The target is a corrinoid adenosyltransferase from Prevotellaceae, possibly a single domain of it: MVVYTKRGDGGETSLGNGLRVAKDDVRIETNGELDELTSLLGIVTEYAAHDAVLQQQLMDVQQLLMQLMAHVADDTRTVDNAAFEAKVREMERYIDANSPRHAFCFVRPGGNLLTAHLHYARAKTRTCERRLWSLQRTQPISSCCLQFINRLSDFLYVAALQAR

Our starting design is a minibinder of 84 residues: GLSRRERLRRLLRRFDRALRRFEDLGGLDDDALRAVAESYLRLYDFFQYSPPFNAAEYRLFRDAFNRAFAAMHAYEARKRRRAQ

In silico complex, binder last:
């Protein structure tokens, strides 16, 4: 069951502007997904208590996600493109340094809560990426933010492999 | 119905066409950029909801993202220059 789609079917907002209602619905859905991802990364950060480097990386990601949510809510707000670009480069360095050369690693469900939650966060990040591309059809989204979300899912995948 | 391989080829061709049209129109046309985004989203959905894919197919998807990102990034730079 998808509560959001039922709201779209008959629960239009009270704003009364057809274009405004459609745009606000996509913004609301997108920010709902980003908020869930940010909250999930808070949980992952707690499970990463013994890895201060990973914790800091995840906290940096959460800060950028909050900036992205503000941009989604008000498209006249700019983002710090340099900060997004710098984080993308940092994630790429991590991915390149820690990706397996030839083998695909099995992610063991359960028994390791950090790994399991990192995998869940990766899946949620992909959901957020889809929402942002869908929103791009109706309002400008910074390309650096789209790159950030794309790389974040890869970063979380590799982090999950490393935390095994 | 079409095979998964043929469906992927059709989606990639639509994406390639959208990018080509965007470039042919000078990289500033809002409707053409929207078509790039829409065609990429169709690829995204296909890869999200129709696995598994082999490594070569995932490379095509990664390349598609990089091409869509490059188009959007160039569009942003061009729009900034025109606003100055």
């Amino acid at each position: 069951m998808v509560v959001y789609t039922k709201r779209g079917d008959g629960g239009e907002t009270s704003l009364g502007n057809g274009l405004r209602v459609a745009k606000d619905d996509v913004r609301i859905e997108t920010n709902g997904e980003l908020d869930e991802l940010t909250s999930l990364l808070g949980i992952v950060t707690e499970y990463a208590a013994h890895d201060a480097v990973l914790q800091q990386q995840l906290m940096d990601v959460q800060q950028l996600l909050m900036q992205l949510m503000a941009h989604v809510a008000d498209d006249t707000r700019t983002v710090d493109n340099a900060a997004f670009e710098a984080k993308v480069r940092e994630m790429e360095r991590y991915i390149d340094a820690n990706s397996p050369r030839h083998a695909f690693c099995f992610v063991r469900p359960g028994g390791n809560l950090l790994t399991a939650h990192l995998h869940y966060a990766r899946a949620k990040t992909r959901t957020c990426e889809r929402r942002l591309w869908s929103l791009q059809r109706t309002q400008p989204i910074s390309s650096c933010c789209l790159q950030f979300i794309n790389r974040l899912s890869d970063f979380l995948y590799v982090a999950a492999l490393q935390a095994r | 119905g079409l095979s998964r391989r043929e469906r992927l080829r059709r989606l990639l061709r639509r994406f390639d066409r959208a990018l080509r049209r965007f470039e042919d129109l000078g990289g500033l046309d809002d409707d053409a950029l929207r078509a790039v985004a829409e065609s990429y989203l169709r690829l995204y959905d296909f890869f999200q909801y129709s696995p598994p894919f082999n490594a070569a197919e995932y490379r095509l998807f990664r390349d598609a993202f990089n091409r869509a990102f490059a188009a959007m990034h160039a569009y942003e730079a061009r729009k900034r220059r025109r606003a100055q």

The site is a mostly helical face of the target. W133 and L146 offer hydrophobic surface, surrounded by the arginines R126, R130, R137 and R151 and by polar residues such as E129, S143, Q147 and N150. The binder lays its second and third helices across this face. Every residue we meet numbered 100 or above belongs to the target, and the lower numbers belong to the binder. All the structures and binding outcomes here are computed, and none is measured.

We begin with Y44F, and predicted affinity increases. Y44, on the binder's second helix, lies against the target's R126, E129 and R130 and makes a hydrogen bond to the backbone of R126. Phenylalanine gives up that bond but keeps the same neighbors. The useful part therefore seems to be the ring, resting on the carbon stems of those charged side chains, while the hydroxyl may not repay the cost of taking it out of water. This variant becomes the working design.

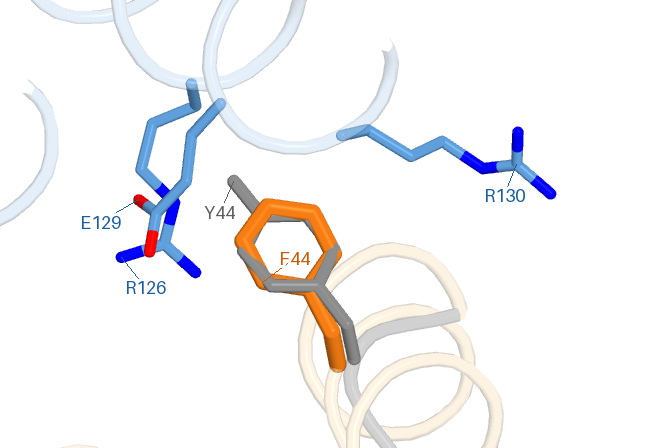
Y44F beside the target's R126, E129 and R130, with the old side chain in gray, the new one in orange and target residues in blue. These views use one predicted model apiece and draw its polar contacts as dashes; the text counts only contacts that most of the models share.

With R34K/M72L/K79Q, computed binding goes down. On the third helix, M72 touches the target's W133, Q136 and L146, whereas the shorter, branched leucine touches Q136 and S143. K34 sits more closely against R137 than the arginine did, and position 79 has no lasting contact either way. Elsewhere, Y40 gains a hydrogen bond to E129 and Y58 gains one to D154. Lost hydrophobic contact could outweigh those gains, but we cannot assign the result to one edit.

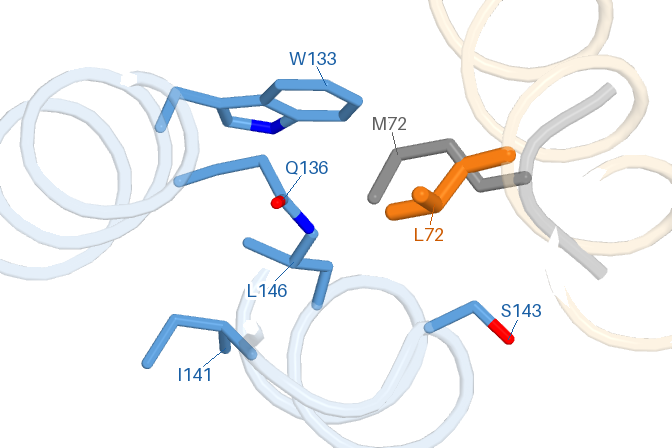
M72L with the target's W133, Q136, I141, S143 and L146.

The variant A37V/Q48S/K79Q is predicted to bind much worse. Valine rests on the target's W133 just as alanine did, and S48 forms a hydrogen bond to R126, which Q48 only grazes in the working design. Position 79 again stays clear of the target. These contacts do not explain the drop, so we keep the working design.

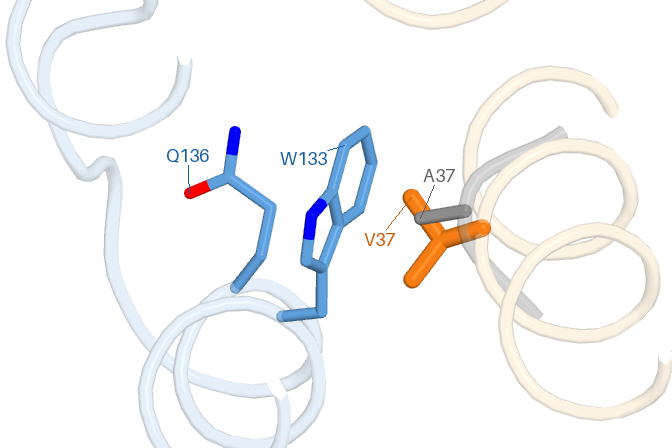
A37V near the target's W133 and Q136.

Next comes E38R/F53I/E76D, for which predicted affinity decreases sharply. No reliable bound arrangement emerges, so we can only reason from the old contacts. E38 lies against the target's R137, where an arginine would bring like charges together. F53, in a loop, only brushes C105. E76 makes hydrogen bonds to both the side chain and backbone of S143, and aspartate has less reach. Either the charge reversal or the shortening could matter.

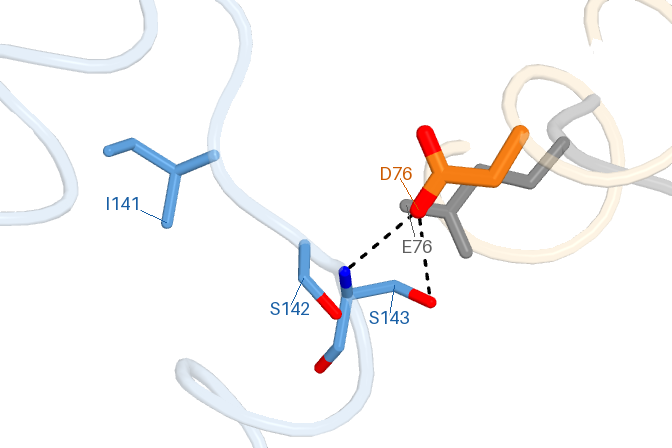
E76D alongside the target's I141, S142 and S143.

Y58F/N66M/H73N is expected to be a far weaker binder, and its placement on the target is also uncertain. All three edits fall on the third helix. In the working design, Y58 leans on the target's F104 and C105, N66 bonds to R151, and H73 bonds to S143. Methionine is a poor replacement for a hydrogen-bonding amide, and asparagine may not reach where histidine does, although neither idea is tested separately.

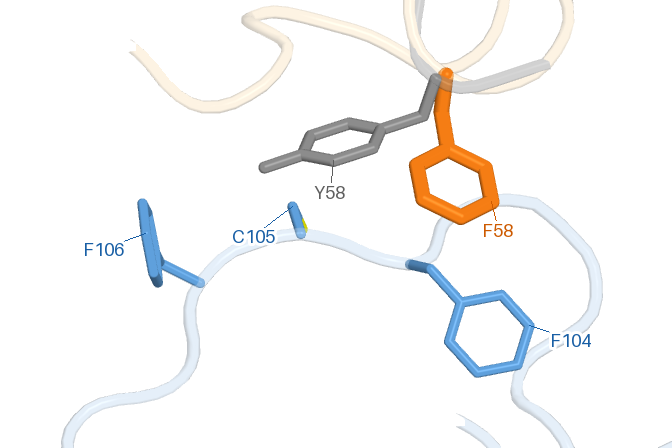
Y58F, with the variant laid onto the earlier design's pose, near the target's F104, C105 and F106.

Computed binding goes down steeply for Y40E/F44L/F61I, again without a dependable model of the complex. This variant removes three aromatic rings: Y40 from the target's W133, F44 from R126, E129 and R130, and F61 from R126. Flat rings cover tryptophan and arginine well, so losing them together may leave too little complementary surface. The new glutamate could also be repelled by the target's E129.

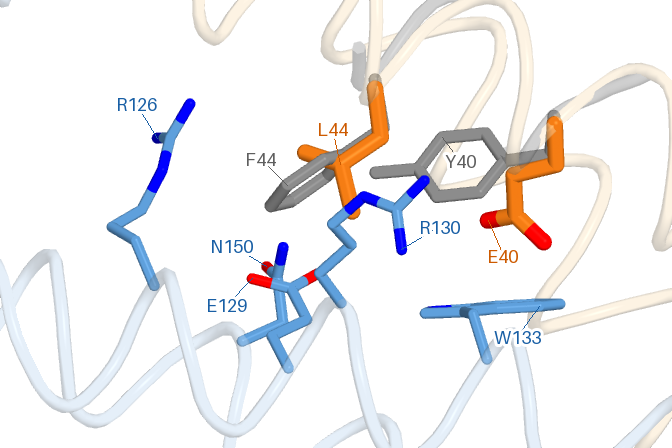
F44L and Y40E, with the variant laid onto the earlier design's pose, among the target's R126, E129, R130, W133 and N150.

For Y40F/Q48L/F65I, predicted affinity decreases greatly, and the binder finds no convincing position. F65 normally spans the target's W133, L146, Q147 and N150, and isoleucine, branched close to the backbone, may fit that space poorly. Y40F keeps a ring but drops its hydroxyl, while Q48L puts a hydrophobic group near the charged R126. We cannot tell which matters most.

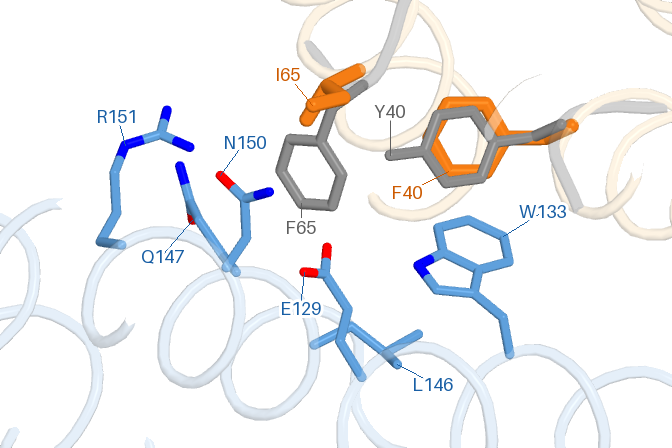
F65I and Y40F with the target's E129, W133, L146, Q147, N150 and R151.

Now consider F61R/R62K/M72L, which is expected to be a stronger binder. The contacts offer little explanation. F61 rested on the target's R126, and R61 now places a positive charge close to that arginine. Position 62 has no persistent contact before or after. L72 again trades W133 and L146 for S143 while keeping Q136, and Y40 again bonds to E129. Since M72L also appears in a variant predicted to bind worse, its effect seems to be modest or to depend on the accompanying edits. We carry all three into the working design.

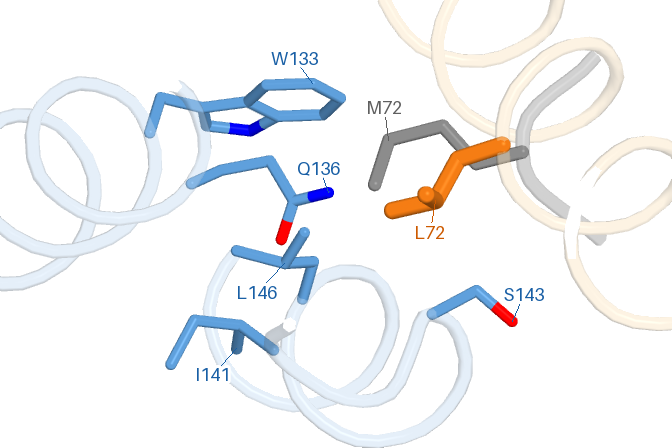
M72L amid the target's W133, Q136, I141, S143 and L146.

N54S/F65Q/A74E is predicted to bind far worse. Where F65 covered the target's W133, L146, Q147 and N150, glutamine only skims N150. The binder's F69 leaves S143 and takes up contact with W133, L146 and N150, and the hydrogen bonds from Y40 to E129 and from N66 to R151 disappear. S54 loses a faint contact with A103, and position 74 stays out of the interface. A polar amide beside a hydrophobic patch is a plausible cause, though it is not isolated here.

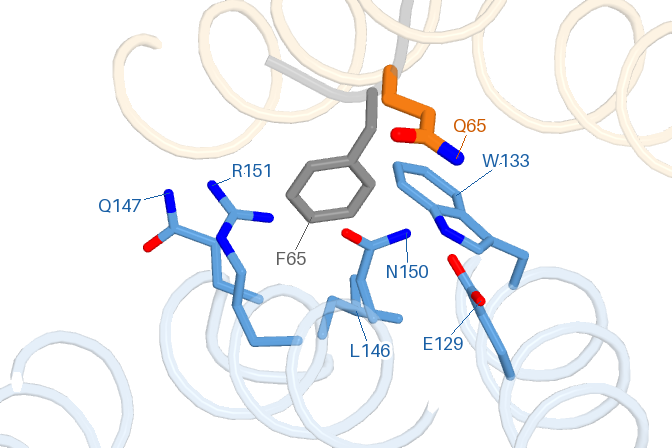
F65Q facing the target's E129, W133, L146, Q147, N150 and R151.

With A37V/E38S/N54S, computed binding goes up. The larger V37 touches the target's R137 as well as W133, and S38 makes a hydrogen bond to R137, which E38 was by now hardly touching. In the loop, position 54 swaps a glancing contact with A103 for one with F104. L72 gains contact with W133, although N66 loses its bond to R151. A closer fit around W133 and R137 may account for the gain. A37V and N54S have each appeared in a variant with much weaker predicted binding, so the credit belongs to the combination, which becomes the working design.

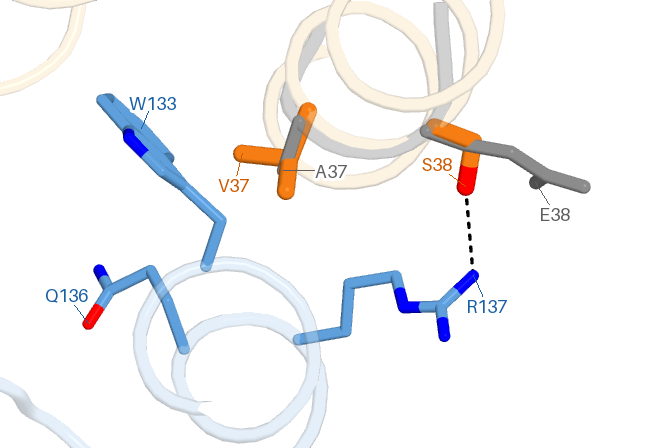
A37V and E38S next to the target's W133, Q136 and R137.

E76D on its own is expected to be a much weaker binder. Glutamate lies against the target's S143 and bonds to both its hydroxyl and its backbone, while aspartate keeps only the backbone bond. New contacts of Y58 with F104 and of L72 with L146 do not compensate. The charge is unchanged and the side chain is just one carbon shorter, which suggests that reach is what matters here.

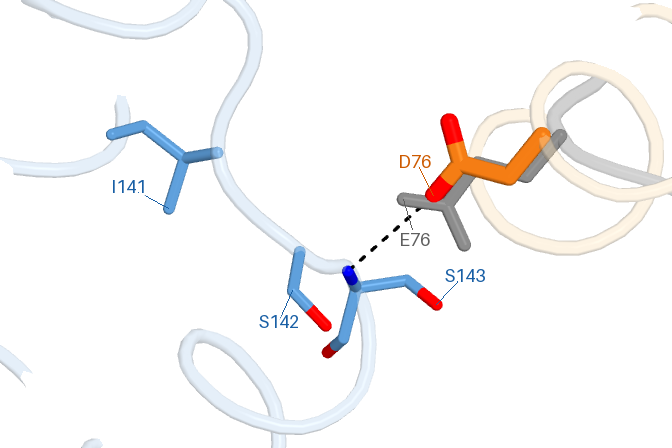
E76D at the target's I141, S142 and S143.

Predicted affinity decreases with S54W/R61Y/H73Q. Tyrosine at 61 looks attractive, replacing the like-charge pairing with ring contact on the target's R126 and hydrogen bonds to R126 and N150. Y58 also bonds to D154 and K62 to N150. However, K62 now sits near the positive R151, Q73 loses the histidine's bond to S143, and L72 comes off W133. The large W54 finds no stable partner. The added hydrogen bonds apparently do not offset these other changes.

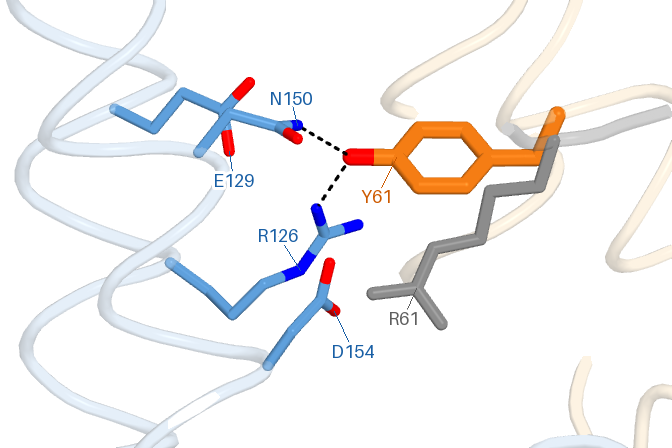
R61Y with the target's R126, E129, N150 and D154.

L41Y/N66S/E76K is predicted to bind much worse, and the binder shifts on the target. L41 fits among R130, W133, S134 and R137, but the bulkier tyrosine keeps only R130 and W133. K76 abandons S143 for a hydrogen bond to Q136, and position 66 remains marginal at R151. In the new position, Y40 bonds to N150 and F53 meets P100 and Y157, while R34 and V37 leave R137 and Q48 loses a bond to R126. Crowding at 41 and the loss of the acid at 76 could both contribute.

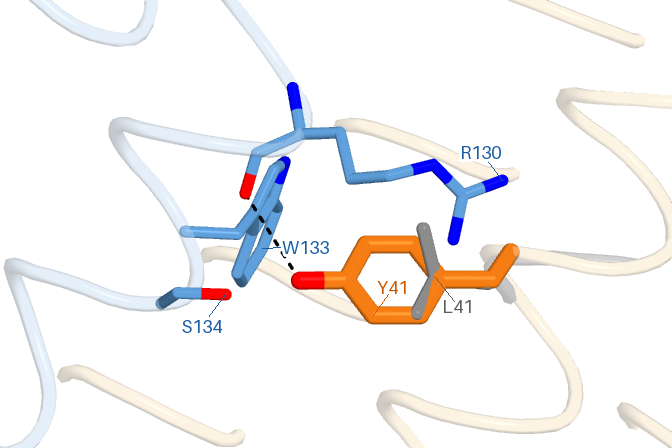
L41Y, with the old binder laid onto the new pose, beside the target's R130, W133 and S134.

For A68W/F69S/E76T, computed binding goes down a long way, leaving no trustworthy structure of the complex. A68 sits directly against the target's W133, where there may be no room for a second tryptophan. Serine removes the ring that covers S143 and Q147, and threonine is probably too short to reproduce the bonds of E76 to S143.

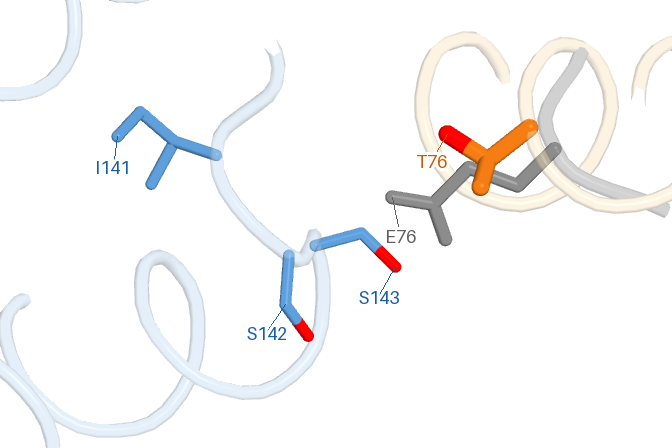
E76T, with the variant laid onto the earlier design's pose, near the target's I141, S142 and S143.

F65A/F69L/H73Y leaves predicted affinity about the same. A65 retains only a slight touch on the target's N150, but L69 now covers W133, L146 and Q147, much of the surface F65 vacates. Y73 loses the hydrogen bond to S143 and Y40 loses its bond to E129, while N66 regains R151. The ring at 65 is thus dispensable in this setting, perhaps because leucine covers the patch and alanine, unlike glutamine, brings no polar group to it. The working design stays as it is.

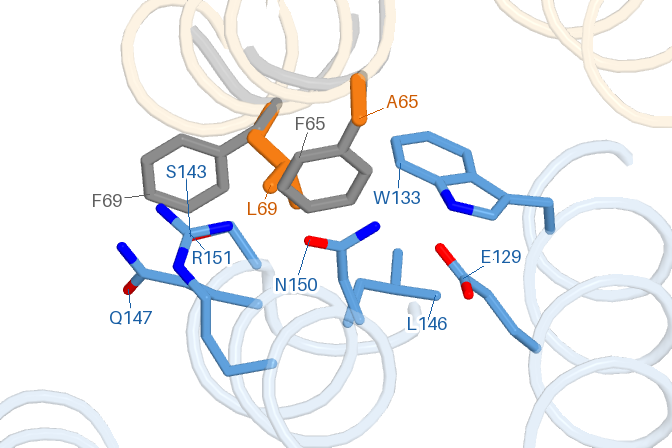
F69L and F65A with the target's E129, W133, S143, L146, Q147, N150 and R151.

With the single edit F69D, predicted affinity decreases sharply. Aspartate makes hydrogen bonds to the target's S143 and Q147, the same residues that the ring covered. Yet the binder shifts, L72 loses W133 and S143, and Y40 loses its bond to E129. This position seems to need nonpolar bulk despite its polar neighbors, and those bonds may not repay stripping water from a charged group.

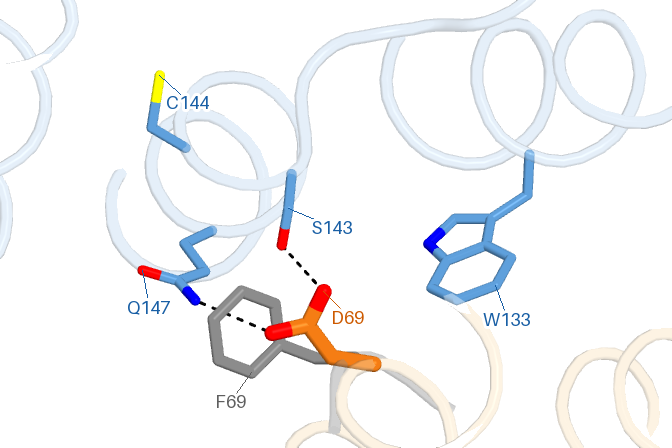
F69D among the target's W133, S143, C144 and Q147.

The best design overall carries A37V/E38S/Y44F/N54S/F61R/R62K/M72L. It is predicted to bind far better than the start, and its interface is modelled with confidence. Its sequence is: GLSRRERLRRLLRRFDRALRRFEDLGGLDDDALRAVVSSYLRLFDFFQYSPPFSAAEYRLRKDAFNRAFAALHAYEARKRRRAQ

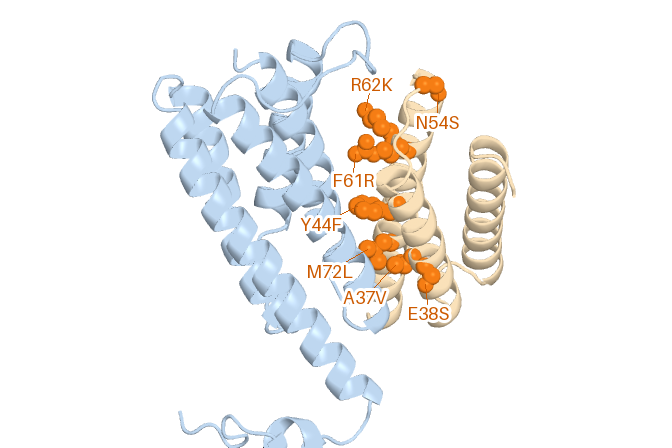
The whole final complex, with the target in pale blue, the binder in pale orange and the side chains that differ from the start as orange spheres.

So what does this target want? The predictions favor close, mostly nonpolar cover over its W133, supplied by the binder's V37, Y40, L41, F65, A68 and L72. They favor phenylalanine over tyrosine at 44, against R126, E129 and R130, and a full-length glutamate at 76 to hold both the backbone and side chain of S143. Positions 65 and 69 do best when nonpolar, either as two phenylalanines or, in one combination, as alanine and leucine. Around this core, the favored design pairs S38 with R137, Y40 with E129, D45 with R130, Q48 with R126 and H73 with S143, though none of these pairings is tested alone.

The clearest things to avoid are aspartate at 69 and aspartate at 76. Combined edits also caution against larger residues at 41 and 68, a polar residue at 65, and removing several aromatic rings at once. On this face, the predictions favor keeping the hydrophobic fit and the hold on S143 over adding hydrogen bonds at their expense.